# Shaping a minibinder against a type-4 uracil-DNA glycosylase

The starting design is a 64-residue helical minibinder set against a bacterial type-4 uracil-DNA glycosylase, an enzyme that removes uracil from DNA. All structures and binding effects here are computed, not measured.

Target sequence: MKIEAVPLDELSQQVAACHACSLCEGRTNTVFGEGDPHAGIMLIGEAPGRYEDLRGRPFVGAAGKLLDELLWYAHLRREEVFIANVLKCRPPSNRNPSASEIEACAPFLRTQVQTISPWLLITMGNFATQFILKTDMGVSHLRGTVRQTGRFLVAPVYHPAAALHDPTRMETLVADFERIGRFVHDRMTQE

Starting binder: QIYNFKSKKEMQQLLVDAYEKSPEKYKEILEILKKQYNVDVDVDELLERGPYPAYKLFWKAKKQ

In silico complex, binder last:
């Protein structure tokens, strides 16, 4: 089925019933995403982890708790944004997604972006950044900038999971979210 | 029990690993660090926020 712009609740039902790739065999739940369906800002990660798979919600494990703190540093709340992953099903052992899995699943994200129509995408980690920006450049080279791609602005950052065990990346990630918060505030006051 | 952290990474690793293991293990570690560093904190509050606020609190207390 070709994914076109549809109401989010209808798209959510399509995701929940999806068997387009083999990841459906190992999942407990699909993870559609959550937040404001009219959000100006979307946060985009890679794929569900263990707790996300069990609970059907994005970013609810340790990395998810860190994301909540990072949003607070940016003066944002989870309910004000929309959080989603490129993949809606957990890869076994959190392995990297295959190209066929991405091709099968990525249309859901494209439809979410089109339907929600945000002005800013915050891409978290190499996979999400390279997917959205269509580049081979790593997130370490792109973080700290805001880039125009089509009608969106894109702010690449490290994935919160990569920072949990790395104090240097943690400090950088906190600083990046503080900078994004200032950027968002300045733009919102320019009218 | 008393922990002797030689780096920020060791404390972060302990807290994240405990958090991912179970709520019970995480609470156990938080109670030990609260006692070790004599920090006046509500452990249940830290349980809800996850390991980063706990790390910031205890690392600050360790340096003092």
């Amino acid at each position: 089925m070709k994914i076109e712009a549809v109401p989010l609740d209808e798209l959510s039902q399509q995701v929940a019933a999806c068997h387009a790739c083999s990841l459906c065999e190992g999942r407990t739940n699909t993870v559609f995403g959550e937040g404001d369906p009219h959000a100006g800002i979307m946060l985009i990660g890679e794929a569900p982890g263990r707790y996300e798979d069990l609970r059907g919600r994005p970013f609810v494990g340790a990395a998810g708790k860190l994301l909540d703190e990072l949003l607070w540093y940016a003066h944002l709340r989870r309910e004000e944004v929309f959080i989603a992953n490129v993949l809606k099903c957990r890869p076994p052992s959190n392995r990297n997604p295959s190209a066929s899995e991405i091709e099968a699943c990525a249309p859901f994200l494209r439809t979410q972006v089109q339907t929600i129509s945000p002005w800013l995408l915050i891409t978290m980690g190499n996979f999400a950044t390279q997917f959205i920006l269509k580049t081979d450049m790593g997130v370490s080279h792109l973080r700290g900038t805001v880039r125009q791609t089509g009608r969106f602005l894109v702010a690449p950052v490290y994935h919160p999971a990569a920072a949990l065990h790395d104090p240097t990346r943690m400090e950088t990630l906190v600083a990046d979210f503080e900078r994004i918060g200032r950027f968002v505030h300045d733009r919102m006051t320019q009218e | 029990q008393i922990y002797n952290f030689k780096s920020k990474k060791e404390m972060q690793q302990l807290l994240v690993d405990a958090y991912e293991k179970s709520p019970e293990k995480y609470k156990e570690i938080l109670e030990i660090l609260k006692k070790q560093y004599n920090v006046d904190v509500d452990v249940d509050e830290l349980l809800e926020r996850g390991p980063y606020p706990a790390y910031k609190l205890f690392w600050k207390a360790k340096k003092q």

Binder helix 1 runs along target residues L164, H165 and P167 and reaches Y51, A62 and K65. Helix 3 meets the target's charged K65 and E69, while helix 4 lies against its L66, E69, Y73, M170 and V174. Each variant mutates the current lead, the best binder so far.

## 1. Y52I and K56F

In binder helix 4, Y52 rests on target L66, M170 and V174, and K56 hydrogen-bonds to target Y73. Replacing them with isoleucine and phenylalanine is predicted to be damaging. The model cannot place this variant reliably. Losing the ring, the hydrogen bond or both could be responsible.

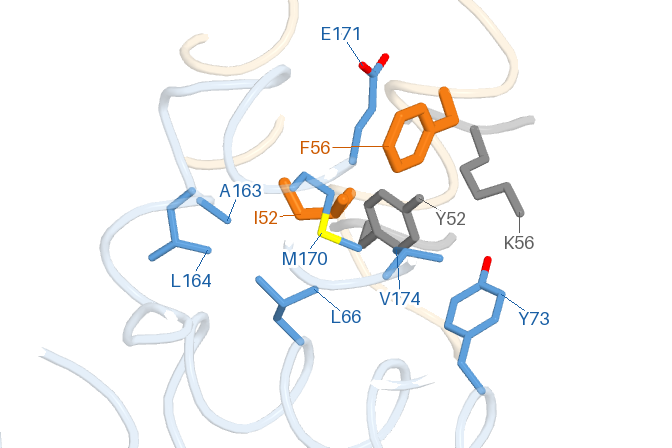
Y52I and K56F, with old side chains in gray, new ones in orange, and target residues including L66, Y73 and M170 in blue. These views use one predicted model apiece and draw its polar contacts as dashes; the description keeps to bonds found in a majority of the models.

## 2. Q12Y and P53A

Binder Q12, in helix 1, leans on target P167, and binder P53, in helix 4, on target E69. With tyrosine and alanine in their places, the modelled interface improves greatly, and this variant becomes the current lead.

Y12 hydrogen-bonds to the backbone of target A163 and covers D166, P167 and M170. A53 forms a backbone hydrogen bond to target E69, plausibly using the amide hydrogen that proline lacks. The binder shifts, gaining another backbone bond from its Y52 to E69 while its K8 and K9 draw away. Either mutation, or both, may drive the gain.

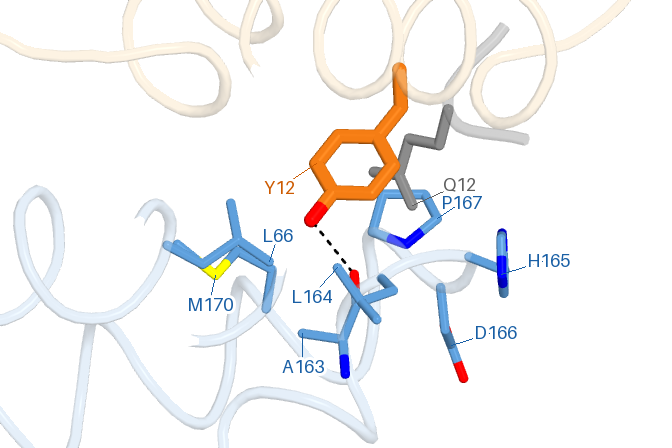
Q12Y beside target A163, D166, P167 and M170.

## 3. Y52E

Binder Y52 now sits among target Y73, M170, E171 and V174, its backbone bonded to E69. Glutamate here is computed to be highly unfavorable. No dependable binding mode emerges, probably because a negative charge suits neither the hydrophobic patch nor its acidic rim.

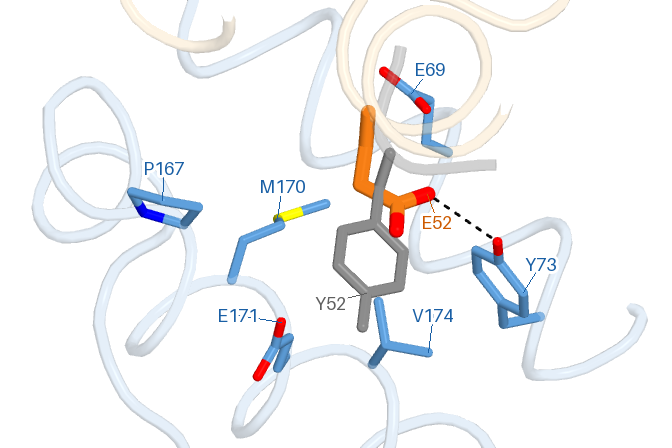
Y52E among target E69, Y73, M170, E171 and V174.

## 4. E20K

In binder helix 1, E20 touches target A62 and shares a backbone hydrogen bond with K65. Reversing its charge makes the design less likely to bind, by the model. Lysine keeps the A62 contact but loses the bond, perhaps because target K65 repels it.

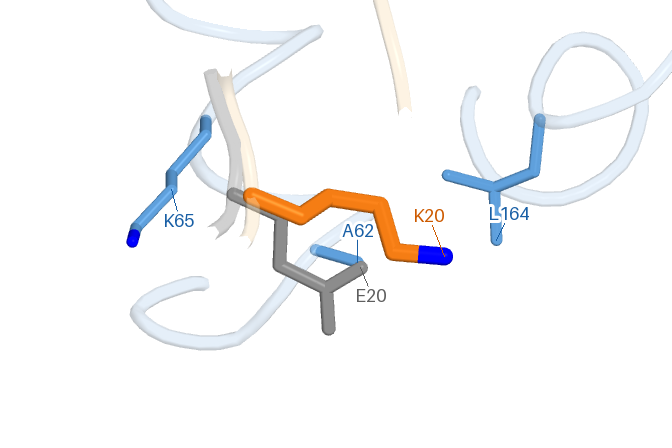
E20K near target A62 and K65.

## 5. G50L

Binder G50, in the loop between helices 3 and 4, only grazes target E69. Leucine is predicted to be severely deleterious. The variant finds no convincing position, suggesting that the loop needs glycine's small size or backbone freedom.

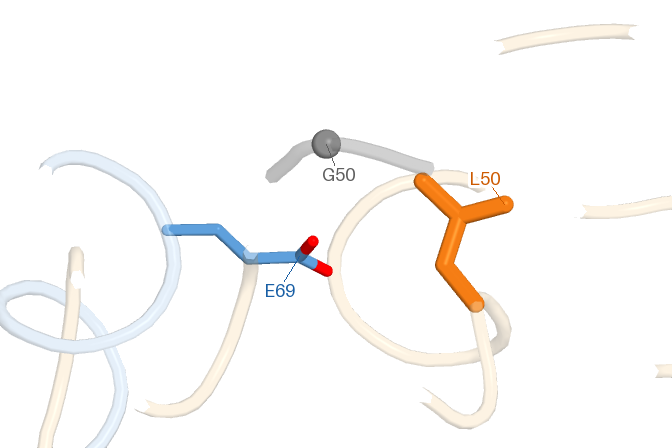
G50L near target E69, superimposed on the earlier design's pose.

## 6. Y52W

Tryptophan enlarges the ring that binder Y52 presents to target Y73, M170, E171 and V174. The mutation is predicted to be advantageous and joins the current lead.

W52 retains those contacts and the backbone bond to target E69, while reaching P167 and hydrogen-bonding to Y73. Its broader face probably covers the hydrophobic patch more fully. Helix 1 also adjusts, bringing binder V16 against target L164 and binder Y19 against target A62.

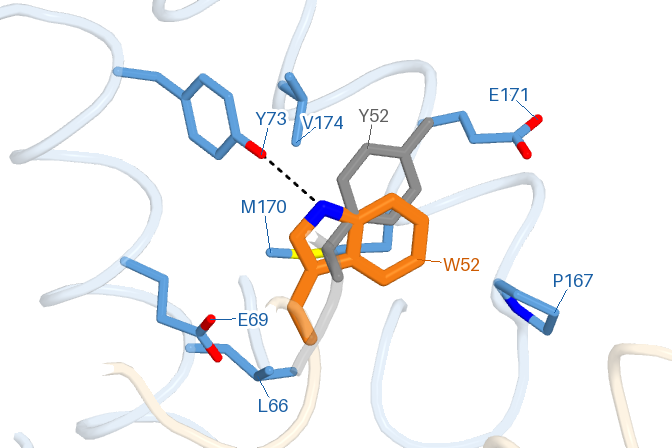
Y52W among target Y73, P167, M170 and V174.

## 7. W52K

Lysine replaces the binder tryptophan spanning target Y73, P167, M170, E171 and V174. The modelled interface deteriorates sharply, leaving the binder's placement uncertain. With glutamate also disfavored, this patch seems to need a ring more than either charge.

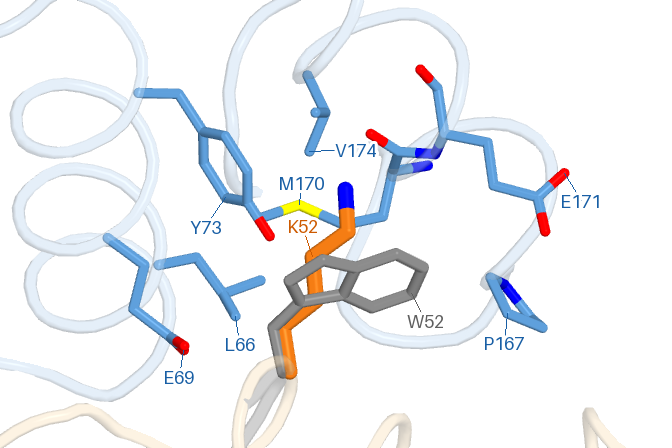
W52K superimposed on the earlier design's pose, facing target Y73, M170 and E171.

## 8. Q13S

Binder Q13, in helix 1, both touches and hydrogen-bonds to target H165. Shortening it to serine is computed to be favorable, and the mutation is carried forward.

S13 still touches H165, but binder D17 now supplies the hydrogen bond, and binder K9 also settles against the histidine. The smaller side chain may make room for these neighbors, each one helical turn away.

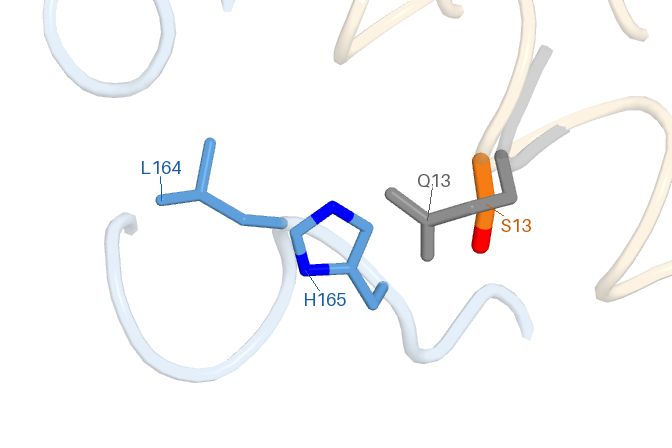
Q13S beside target L164 and H165.

## 9. Y12I

Binder Y12 lies along target A163 through P167, hydrogen-bonded to the A163 backbone. With isoleucine, the design is much less likely to bind, by the model. No well-defined complex forms. A short, branched side chain presumably cannot replace the flat ring and its hydroxyl.

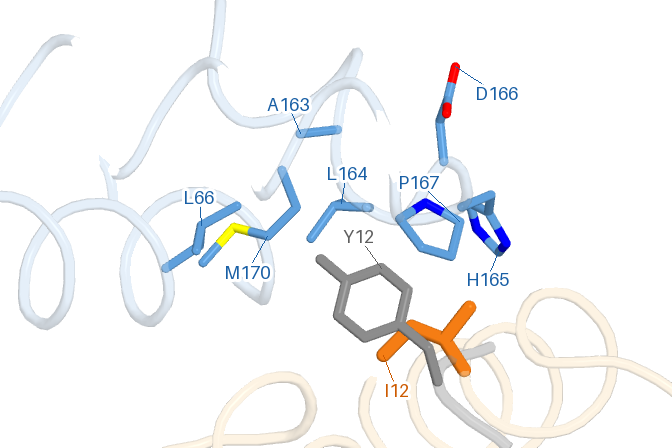
Y12I along the target stretch from A163 to P167.

## 10. V16Y

Tyrosine takes the place of binder V16, which rests against target L164. This is predicted to be very damaging. Y16 contacts target L66 instead, binder Y12 loses its packing against A163 and L164, and binder Y19 leaves A62. The added bulk appears to disturb how helix 1 sits.

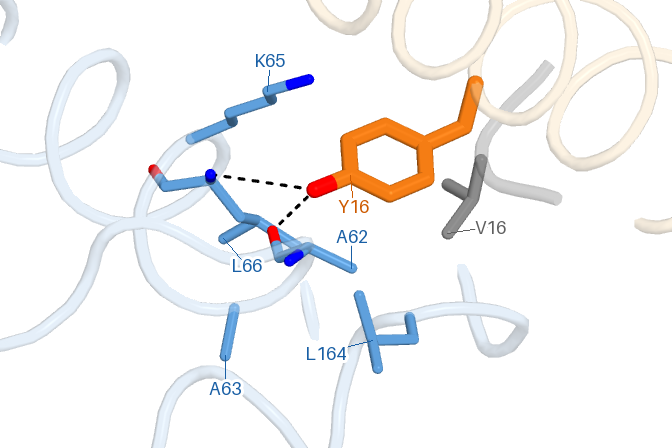
V16Y among target A62, L66 and L164.

## 11. G50S

Serine adds a small polar side chain at binder G50, which lightly brushes target K65 and E69. The result is computed to be unfavorable. S50 contacts both residues and hydrogen-bonds to E69, which also gains a salt bridge from binder R49. However, binder K9, Y12 and E20 lose packing against target H165, A163 and Y51, respectively. The local gains may come at helix 1's expense.

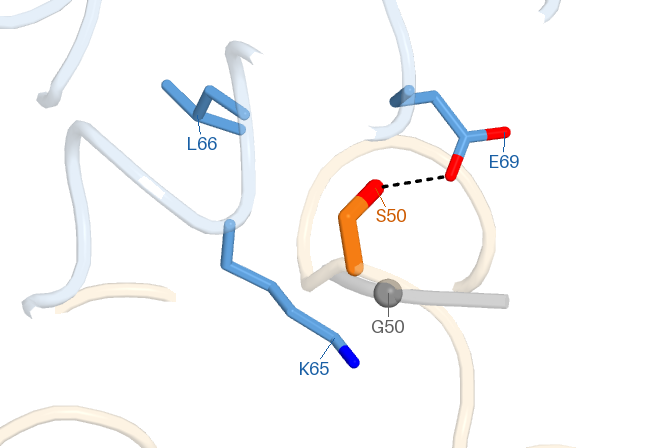
G50S beside target K65, L66 and E69.

## 12. E48D

Binder E48, in helix 3, makes a backbone hydrogen bond to target K65. The shorter aspartate is predicted to be neutral, and the current lead keeps E48. The bond persists, as does the negative charge, so side-chain length seems to matter little.

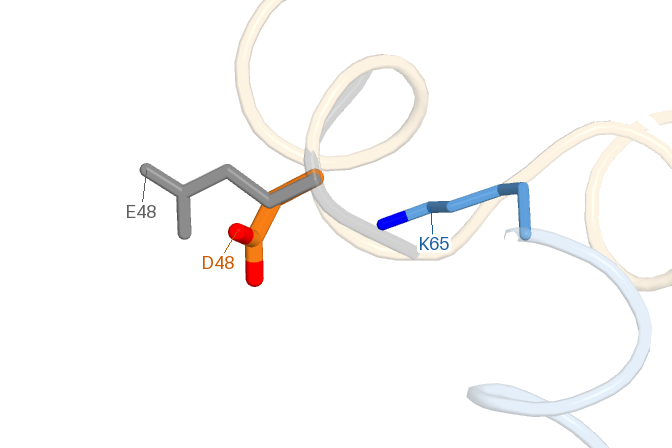
E48D next to target K65.

## 13. K8P

Binder K8, in helix 1, has only glancing contact with target P167 and E171. Proline makes the design far less likely to bind, by the model. The variant has no reliable placement, possibly because proline distorts the helix that carries Y12.

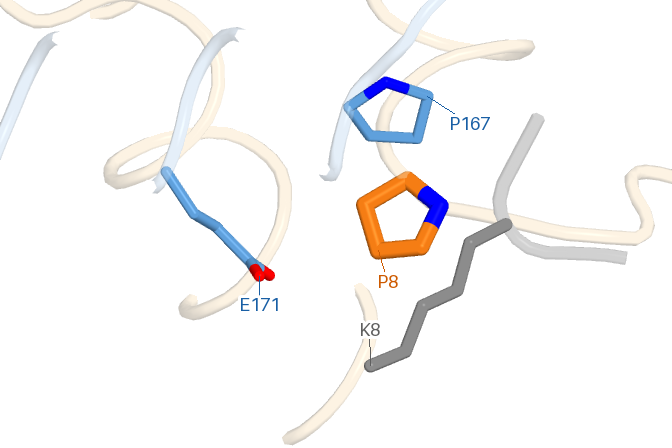
K8P near target P167 and E171, overlaid on the earlier design's pose.

## 14. V16F

Phenylalanine puts a ring where binder V16 meets target L164. The modelled interface deteriorates greatly. F16 reaches target A62 and L66 as well as L164, but binder Y12 loses its hydrogen bond to A163 and its packing against A163 and L164. As with tyrosine here, the ring seems to displace a more valuable neighbor.

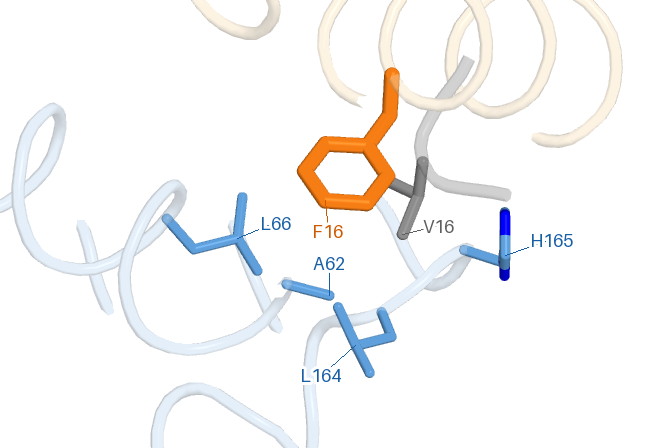
V16F among target A62, L66 and L164.

## 15. E48Q

Glutamine removes the charge from binder E48, whose link to target K65 is a backbone hydrogen bond. The mutation is predicted to be deleterious. Q48 holds no lasting contact, and binder E20 loses its packing against target Y51 and its bond to the A62 backbone. Since aspartate is tolerated, negative charge near K65 may help position the binder.

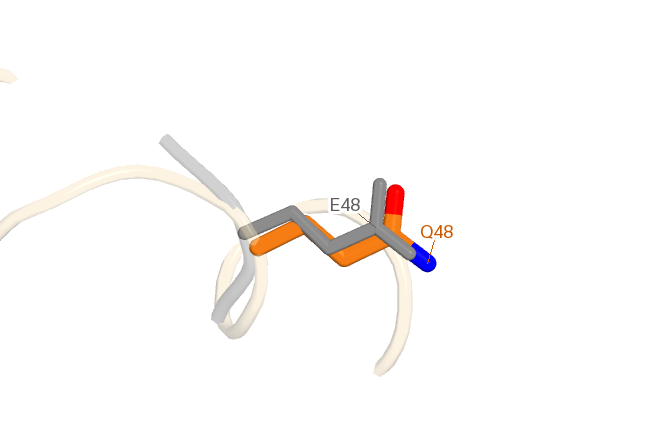
E48Q, with the old binder overlaid on the new pose.

## 16. K8Y and K56M

Two peripheral binder lysines change together: K8 skims target P167 and E171, and K56 skims Y73. The tyrosine and methionine pair is computed to be strongly unfavorable. The model settles on no trustworthy arrangement. Such faint contacts do not explain the result, and neither mutation can be singled out.

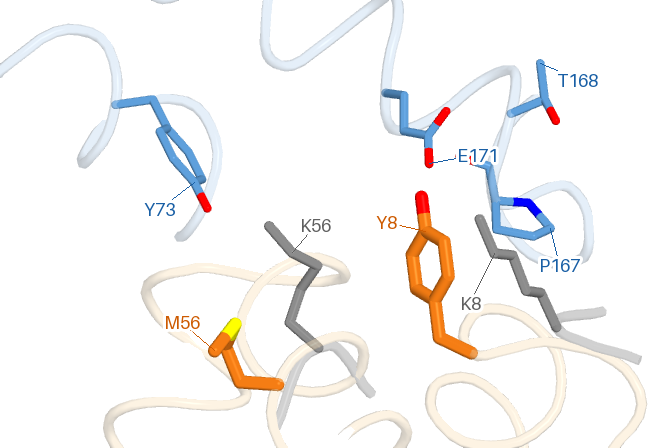
K8Y and K56M overlaid on the earlier design's pose, near target Y73, P167 and E171.

## 17. G50E

Glutamate brings bulk and charge to binder G50, just within reach of target K65 and E69. It is predicted to be highly damaging, with no clear bound position. Repulsion from E69 may contribute, although the leucine and serine results suggest that losing glycine is itself costly.

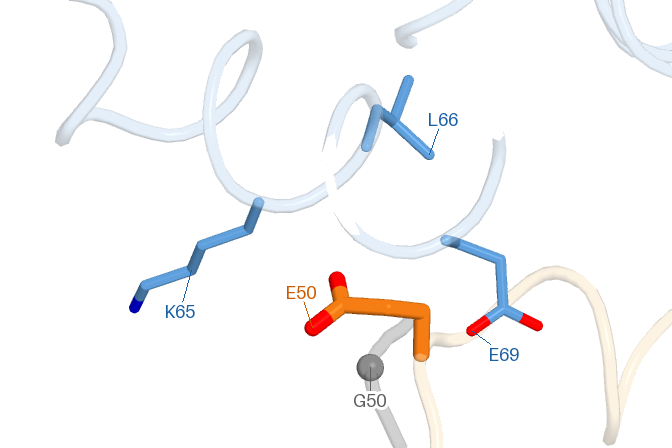
G50E near target K65, L66 and E69.

## The resulting design

The best design overall carries Q12Y, Q13S, Y52W and P53A. By the model, it is far more likely to bind than the starting design, and its interface is predicted with confidence.

Final binder: QIYNFKSKKEMYSLLVDAYEKSPEKYKEILEILKKQYNVDVDVDELLERGPWAAYKLFWKAKKQ

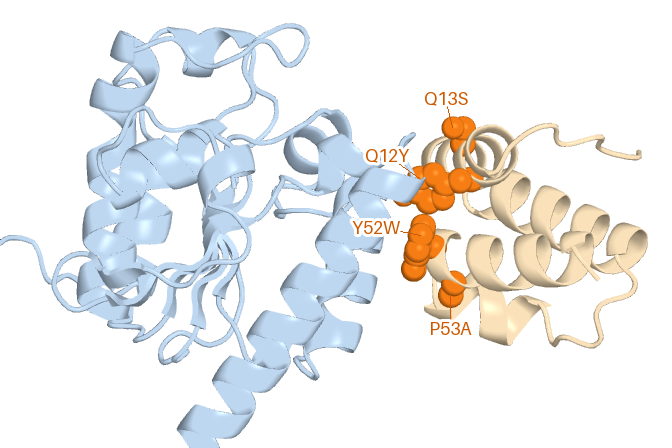
The final complex, with the target in pale blue, the binder in pale orange and mutated side chains as orange spheres.

## What this target wants

The predictions favor two aromatic anchors on the binder: tyrosine at 12, lying along target A163 through P167 and bonding to its backbone, and tryptophan at 52, covering the patch around target Y73, M170 and V174.

Around these, they favor small binder residues: serine at 13, with K9 and D17 joining it at target H165; valine at 16 against target L164; and glycine at 50 in the loop. Alanine at 53 offers a backbone bond to target E69, though its benefit is not separated from that of Q12Y. Acidic side chains are preferred at binder positions 20 and 48, near target K65.

The modelled results argue against charge at 52, isoleucine at 12, aromatic rings at 16, proline at 8 and replacing G50. An added contact is unlikely to help if it unseats helix 1.